The target was sodium/calcium exchanger regulatory protein 1-like, from Gastropoda.

Target sequence: MALEEIKKKFGGKWKLDRSENFEDFLKEVGANVVMRKLAATSSPEMTISVEGDVIKIVIKSLVMTREENIKLGEEYESEMRGVKLSNVMVYEDGKLKIKSDPITSGYKAQQLDRDVVDGELVQVIKCGDVVCTRIFKKIE

Starting nanobody, numbered sequentially along the chain: QVQLQESGGGLVQAGGSLRLSCAASGSSIGNYLMGWYRQAPGKQREFVAISALRATSYAGSVKGRFTISRDNAKNTVYLQMNSLEPEDTAVYYCNVELLLGDYWGQGTQVTVSA

Computed backbone of the complex, before any changes:
Amino acid sequence: MALEEIKKKFGGKWKLDRSENFEDFLKEVGANVVMRKLAATSSPEMTISVEGDVIKIVIKSLVMTREENIKLGEEYESEMRGVKLSNVMVYEDGKLKIKSDPITSGYKAQQLDRDVVDGELVQVIKCGDVVCTRIFKKIE
Amino acid sequence: QVQLQESGGGLVQAGGSLRLSCAASGSSIGNYLMGWYRQAPGKQREFVAISALRATSYAGSVKGRFTISRDNAKNTVYLQMNSLEPEDTAVYYCNVELLLGDYWGQGTQVTVSA
């Protein structure tokens, strides 16, 4: 039920269209000026698919490729540039919500929400006091 | 946790070439943003080149003459320096960008004589 709804609503290939507060988010997570410049010129593609009970999210950009294979409600670990995170995804109120807590000391917890509103994928990332919004348009 | 060791520096005449190496240990470099910086006597450390997953970027003063590359099997980043000029004389440092801060090597001296 939820997985069928997620596949229908979020499934496909998405391309970044626009962002709000992305530079502030990058500063909040400690990216230096060179990394921020490279990331700001990147327009990542995101592919979301559902196979069985696994939600697969692949993000490709100039600076990274990230693949996550997620079962709802189950903790999973990820690593980003030397920082290990413990993550849980839930599906609530029509949104995919991921809470990420650092296993590595010194990194900040993050909340990432994804929704589809008027055919656009709206991604909201909260880290510390910074809220960053990134909007993706469907391309396949 | 990541340790970086530069090598390949030396004395070279203007117009010559050198290849610098940066061997990493303690972690694989495949997903990391790796770079080269340099510091001439009496000056601040300045950006030279950076290698991301699918992109590279260079300081304007070295573009077209220097090439950054990786060998993930050897866990090593290289800087090929061609058409060297006396102004390229500096200590060259390898760097890895992590979310919690940067790690640097000890540096390797490059001296370009007229």
């Amino acid at each position: 039920m939820a997985l069928e709804e997620i596949k229908k609503k979020f499934g496909g290939k998405w391309k970044l269209d626009r962002s709000e507060n992305f530079e502030d988010f990058l500063k909040e997570v400690g990216a230096n000026v060179v990394m921020r410049k490279l990331a700001a010129t990147s327009s990542p593609e995101m592919t979301i698919s559902v196979e069985g009970d696994v939600i697969k999210i692949v993000i490709k950009s100039l600076v990274m490729t990230r693949e996550e294979n997620i079962k709802l409600g189950e903790e999973y670990e990820s690593e980003m540039r030397g920082v290990k995170l413990s993550n849980v995804m839930v599906y609530e109120d029509g949104k995919l919500k991921i809470k990420s807590d650092p296993i590595t000391s010194g990194y900040k917890a993050q909340q990432l929400d994804r929704d589809v509103v008027d055919g656009e994928l709206v991604q909201v990332i909260k880290c510390g006091d910074v809220v960053c919004t990134r909007i993706f348009k469907k391309i396949e | 946790q990541v340790q970086l060791q530069e090598s390949g520096g030396g004395l070279v005449q203007a117009g010559g070439s050198l290849r610098l190496s940066c061997a990493a240990s303690g972690s694989s470099i495949g997903n990391y943003l790796m770079g080269w910086y340099r510091q001439a006597p009496g000056k601040q450390r300045e950006f030279v080149a950076i290698s991301a997953l699918r992109a590279t970027s260079y300081a304007g003063s070295v573009k077209g003459r220097f090439t950054i590359s990786r060998d993930n099997a050897k866990n090593t980043v290289y800087l090929q320096m061609n058409s060297l000029e006396p102004e390229d004389t500096a200590v060259y440092y390898c760097n890895v960008e992590l979310l919690l801060g940067d790690y640097w090597g000890q540096g390797t001296q490059v001296t370009v004589s007229a």

All structures and binding effects described here were computed, and none was measured.

## Round 1: R54W

Given R54W in CDR2, the variant was expected to fall short of its parent, the starting nanobody, in binding the target. The mutation exchanged a flexible, charged side chain for a bulky aromatic one. Neither sequence could be placed reliably on the target, so contacts offered no explanation.

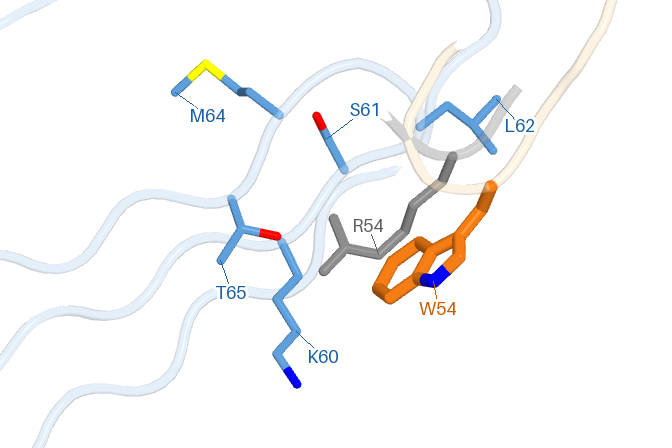
R54W near target Lys60, Ser61, Leu62, Met64 and Thr65, with the old side chain gray, the new one orange and target residues blue. Dashes in these pictures mark polar contacts in a single prediction; the text goes by what most predictions agree on, which may be fewer bonds.

## Round 2: N31G

N31G in CDR1 made the nanobody a poorer binder in the prediction. Glycine removed a polar amide and may have loosened the loop, but the position of the nanobody remained uncertain.

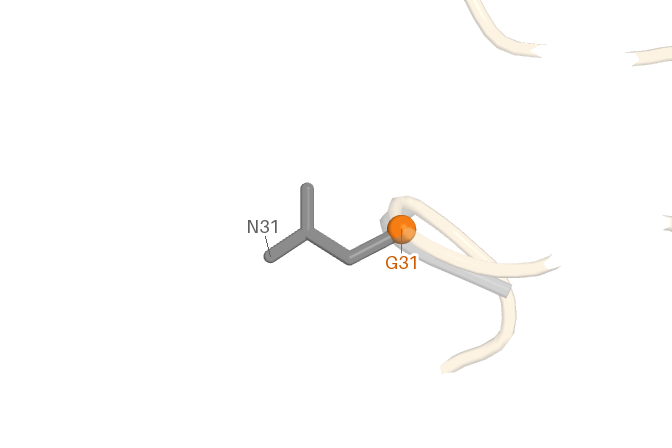
N31G, with no target residue close enough to be drawn.

## Round 3: E97Y

Following E97Y in CDR3, predicted affinity decreased relative to the parent sequence. An acidic group gave way to an aromatic ring, again without a dependable model of the complex to interpret.

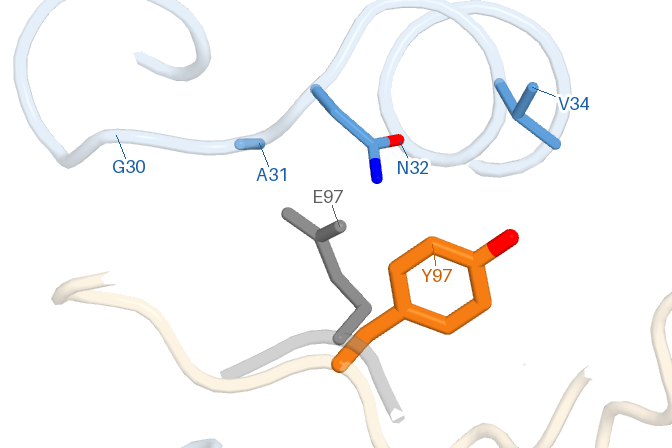
E97Y near target Gly30, Ala31, Asn32 and Val34.

## Round 4: A52L

With A52L in CDR2, the variant was expected to bind less well than the parent sequence. Leucine may have needed more room than was available, although no contacts could be assigned to either residue.

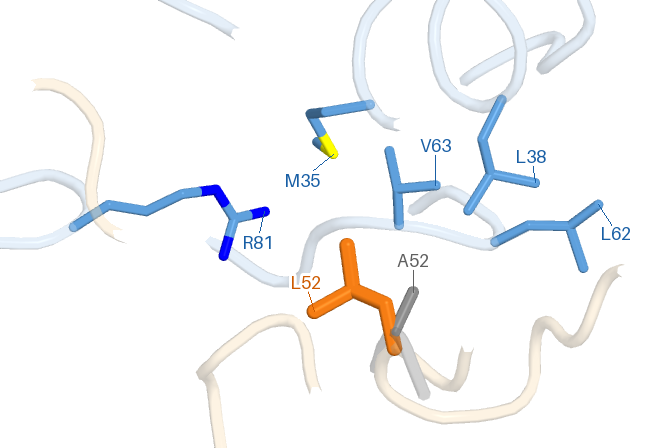
A52L near target Met35, Leu38, Leu62, Val63 and Arg81.

## Round 5: Y32P and D102A

Y32P in CDR1 and D102A in CDR3 together left predicted binding about the same. Losing a ring and a negative charge did not resolve how the nanobody sat on the target, and the parent sequence was retained.

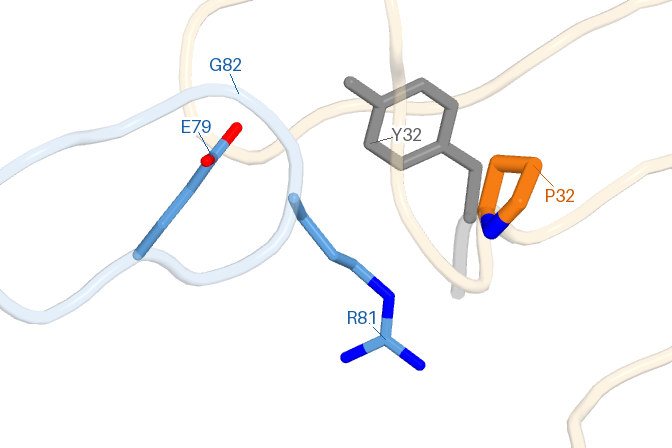
Y32P near target Glu79, Arg81 and Gly82.

## Round 6: M34I and L98K

After M34I in CDR1 and L98K in CDR3, predicted affinity increased, and both mutations were carried forward. A credible binding arrangement now emerged, with Lys98 resting against target Gly82. Ile34 made no consistent target contact, so any effect it had was presumably indirect, perhaps through support of the loop. The paired test could not separate their contributions.

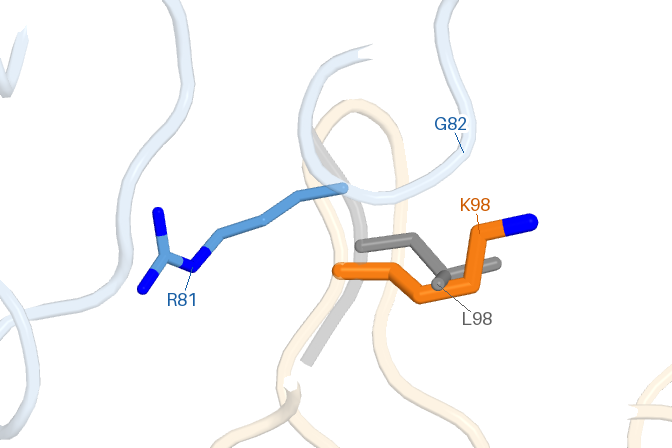
L98K near target Arg81 and Gly82.

## Round 7: Y32D and A55S

Given Y32D in CDR1 and A55S in CDR2, the variant was expected to fall far short of the parent sequence. Tyr32 had lain against target Arg81, and Ala55 against target Leu62; after the mutations, the complex could no longer be modelled reliably. Burying a new charge or setting a hydroxyl beside leucine could each have been costly. Both mutations were discarded.

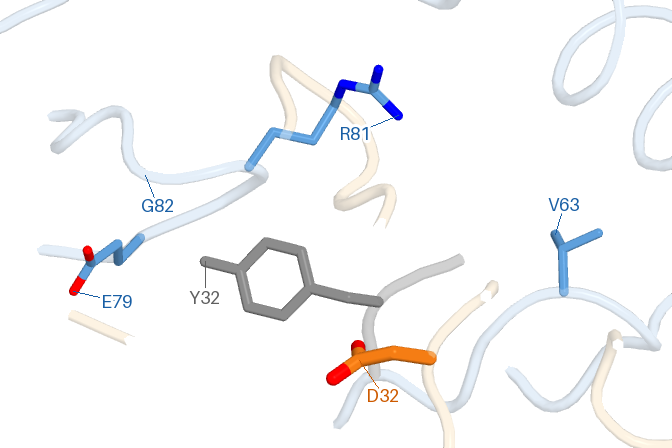
Y32D near target Val63, Glu79, Arg81 and Gly82.

## Round 8: R54Q and S57L

R54Q and S57L, both in CDR2, improved predicted binding and entered the parent sequence. Gln54 kept the packing and backbone hydrogen bond with target Leu62, but lost the hydrogen bonds from arginine to Thr65 and the backbone of Ser61 and Met64. Leu57 grazed target Val34 and Lys37, where serine had made no lasting contact, and binder Glu97 settled against target Asn32 and Arg81. These gains may have outweighed the lost bonds.

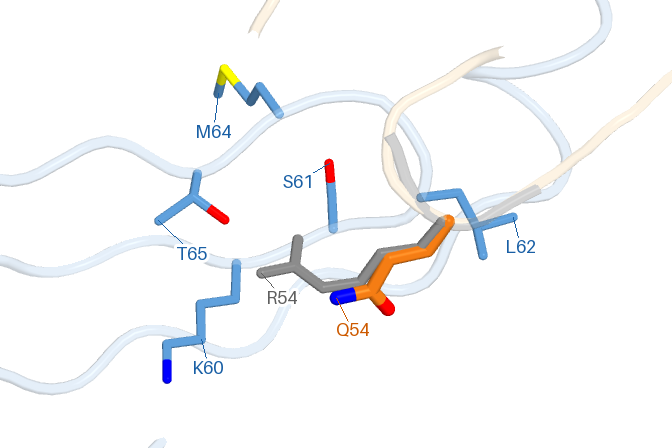
R54Q near target Lys60, Ser61, Leu62, Met64 and Thr65.

## Round 9: I50T

Following I50T in CDR2, predicted affinity rose sharply, and the mutation was kept. Both isoleucine and threonine lay against target Val34, so the visible gains were elsewhere. Binder Asn31 met target Met64, Leu33 reached target Val34, and Glu97 formed a hydrogen bond to the backbone of target Asn32. The smaller, similarly branched threonine may have let the surrounding loops seat more closely.

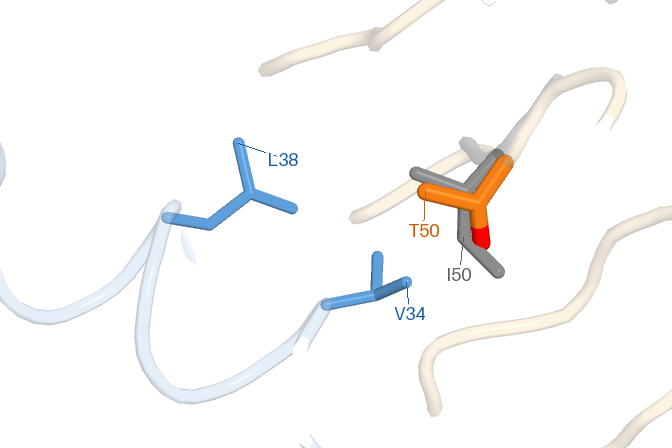
I50T near target Val34 and Leu38.

## Round 10: Q54R

Given the reversion Q54R, the variant was expected to surpass the parent sequence, which it then replaced. Arginine kept the Leu62 contacts and restored hydrogen bonds to target Thr65 and the backbone of Ser61 and Met64, although binder Leu53 lost its backbone bond with Leu62. The long reach and multiple donors of arginine probably suited this stretch of exposed backbone. The result also suggested that S57L had supplied the benefit in round 8.

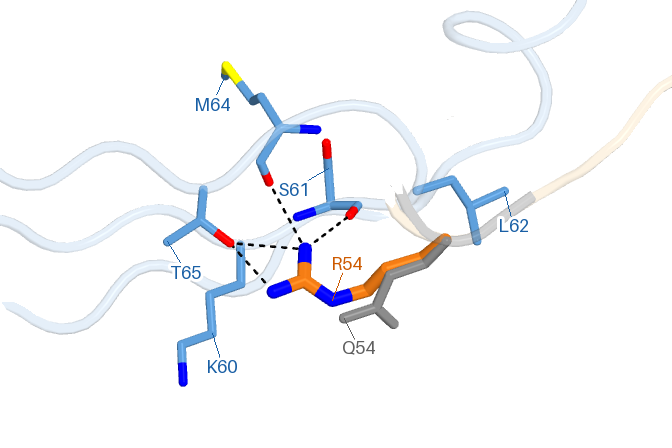
Q54R near target Lys60, Ser61, Leu62, Met64 and Thr65.

## Round 11: S28N and E97D

S28N in CDR1 and E97D in CDR3 weakened predicted binding and were rejected. Position 28 had no stable target contact with either residue. Glu97 had formed a salt bridge with target Arg81, bonded to the backbone of Asn32 and lain against Met35, whereas Asp97 only brushed these residues. Binder Asn31 gained a backbone bond to Arg81, while Tyr32 lost its bond to target Gly82. Aspartate was probably too short despite its matching charge, though it was not tested alone.

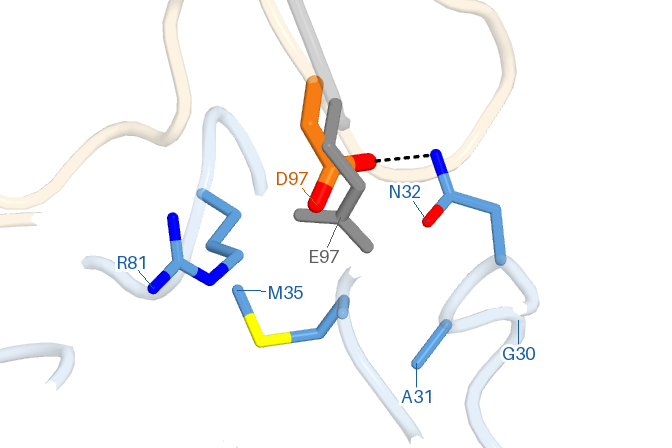
E97D near target Gly30, Ala31, Asn32, Met35 and Arg81.

## Round 12: L57K

After L57K, predicted affinity decreased, and the parent sequence stood. Leu57 had rested on target Lys37, but Lys57 found no steady partner, plausibly because the like charges repelled. Binder Leu33 also lost target Leu38 and Val63. A regained backbone bond from Leu53 to target Leu62 and a contact between Leu99 and target Ala31 apparently did not compensate.

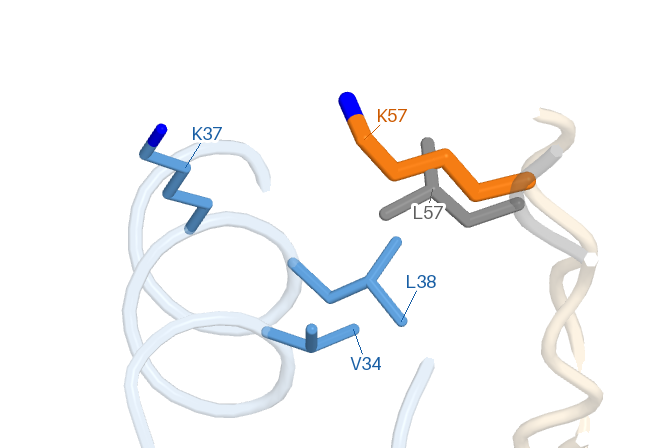
L57K near target Val34, Lys37 and Leu38.

## Round 13: N31Y

With N31Y, the variant was expected to bind less well than the parent sequence and was set aside. Asn31 had contacted target Met64 and hydrogen-bonded to the backbone of Thr65, whereas tyrosine merely skimmed Arg81. Binder Leu33 and Leu53 lost target Val63, and Tyr32 lost its Gly82 bond. Since glycine had also fared worse, a compact polar side chain seemed to suit this position.

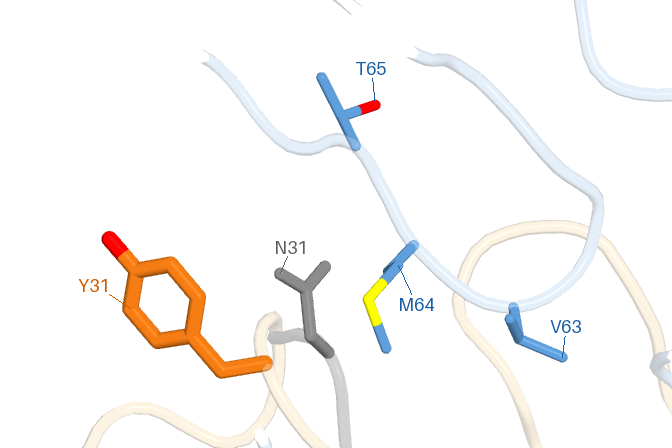
N31Y near target Val63, Met64 and Thr65.

## Round 14: K98Y

K98Y made little difference to predicted binding and was not adopted. Lys98 now had only glancing contact with target Gly30, Arg81 and Gly82. Tyrosine sat more firmly against the latter pair, but binder Tyr32 lost its Gly82 bond, and these effects may have cancelled.

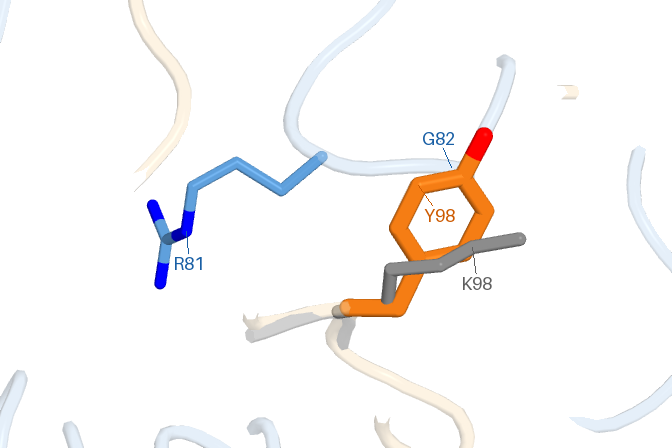
K98Y near target Arg81 and Gly82.

## Round 15: L33M and L57M

Following L33M in CDR1 and L57M in CDR2, predicted affinity was roughly maintained, and the parent sequence stayed. Met33 kept target Val34 and Met35 but gave up Leu38 and Val63, while Met57 shifted from target Lys37 to Leu38. The nonpolar surface of the target helix thus remained covered, which may explain the tolerance.

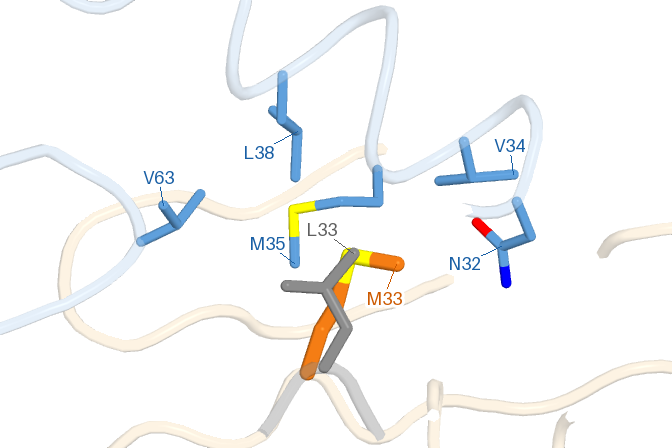
L33M near target Asn32, Val34, Met35, Leu38 and Val63.

## Round 16: Y32Q

Given Y32Q, the variant was expected to roughly equal the parent sequence and was not kept. Glutamine gave up the hydrogen bond to the backbone of target Gly82 and made only slight contact with Arg81. Binder Asn31 and Leu33 engaged Arg81 instead, and Leu57 reached target Val34, while Leu33 lost Val34 and Val63, and Arg54 lost its Met64 bond. This redistribution suggested that the aromatic ring was dispensable.

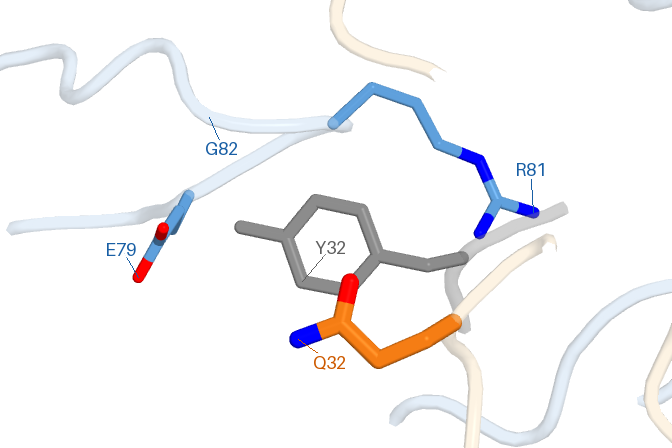
Y32Q near target Glu79, Arg81 and Gly82.

## Round 17: K98L

The reversion K98L left predicted binding about the same, so lysine was retained. Leucine replaced the light contacts of lysine with packing against target Arg81, while binder Tyr32 again lost its Gly82 bond. This indifference hinted that M34I had mattered more in round 6, although the surrounding sequence had since changed.

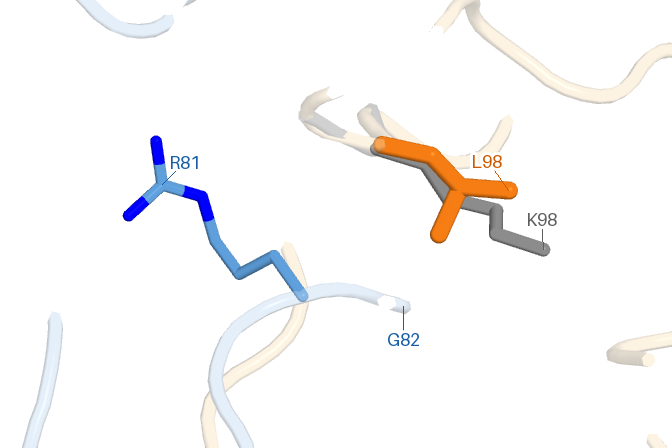
K98L near target Arg81 and Gly82.

## The final design and the preferences of the target

The best design was that of round 10, carrying M34I, I50T, S57L and L98K. It was predicted to bind far better than the starting nanobody, with a confidently modelled interface.

Final sequence: QVQLQESGGGLVQAGGSLRLSCAASGSSIGNYLIGWYRQAPGKQREFVATSALRATLYAGSVKGRFTISRDNAKNTVYLQMNSLEPEDTAVYYCNVEKLLGDYWGQGTQVTVSA

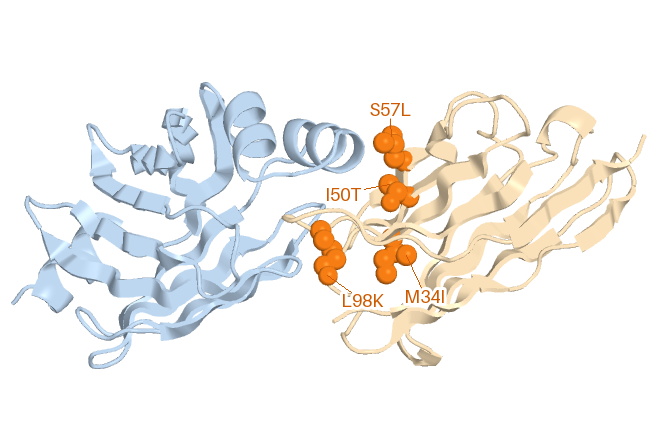
The whole final complex, with the target pale blue, the binder pale orange and side chains that differ from the start as orange spheres.

The predictions favored nonpolar cover for the helical surface formed by target Val34, Met35, Lys37 and Leu38. Binder Leu33, Leu57 and framework Phe47 provided it, with methionine tolerated at 33 and 57 together. Beside them, threonine in place of isoleucine at 50 gave the only large gain from a single mutation.

Along target Ser61 to Thr65, the predictions favored hydrogen bonding to the backbone by a long arginine at 54 and a compact asparagine at 31. Binder Ala52, Leu53 and Ala55 added nonpolar contacts there.

In CDR3, they favored glutamate at 97, long enough to join target Arg81 and Asn32, the latter also bonded by Asp102. Leu99 lay among target Val29, Met80, Val83 and Tyr107 and paired with the Arg81 backbone, with Leu100 alongside, although neither leucine was varied. Position 98 accepted lysine, tyrosine or leucine, and position 32 accepted glutamine.

The predictions disfavored lysine at 57 opposite target Lys37, glycine or tyrosine at 31, and the pairs Y32D with A55S and S28N with E97D. Bulky replacements at 52, 54 and 97 also fared worse, though they were tested only while the binding arrangement was uncertain.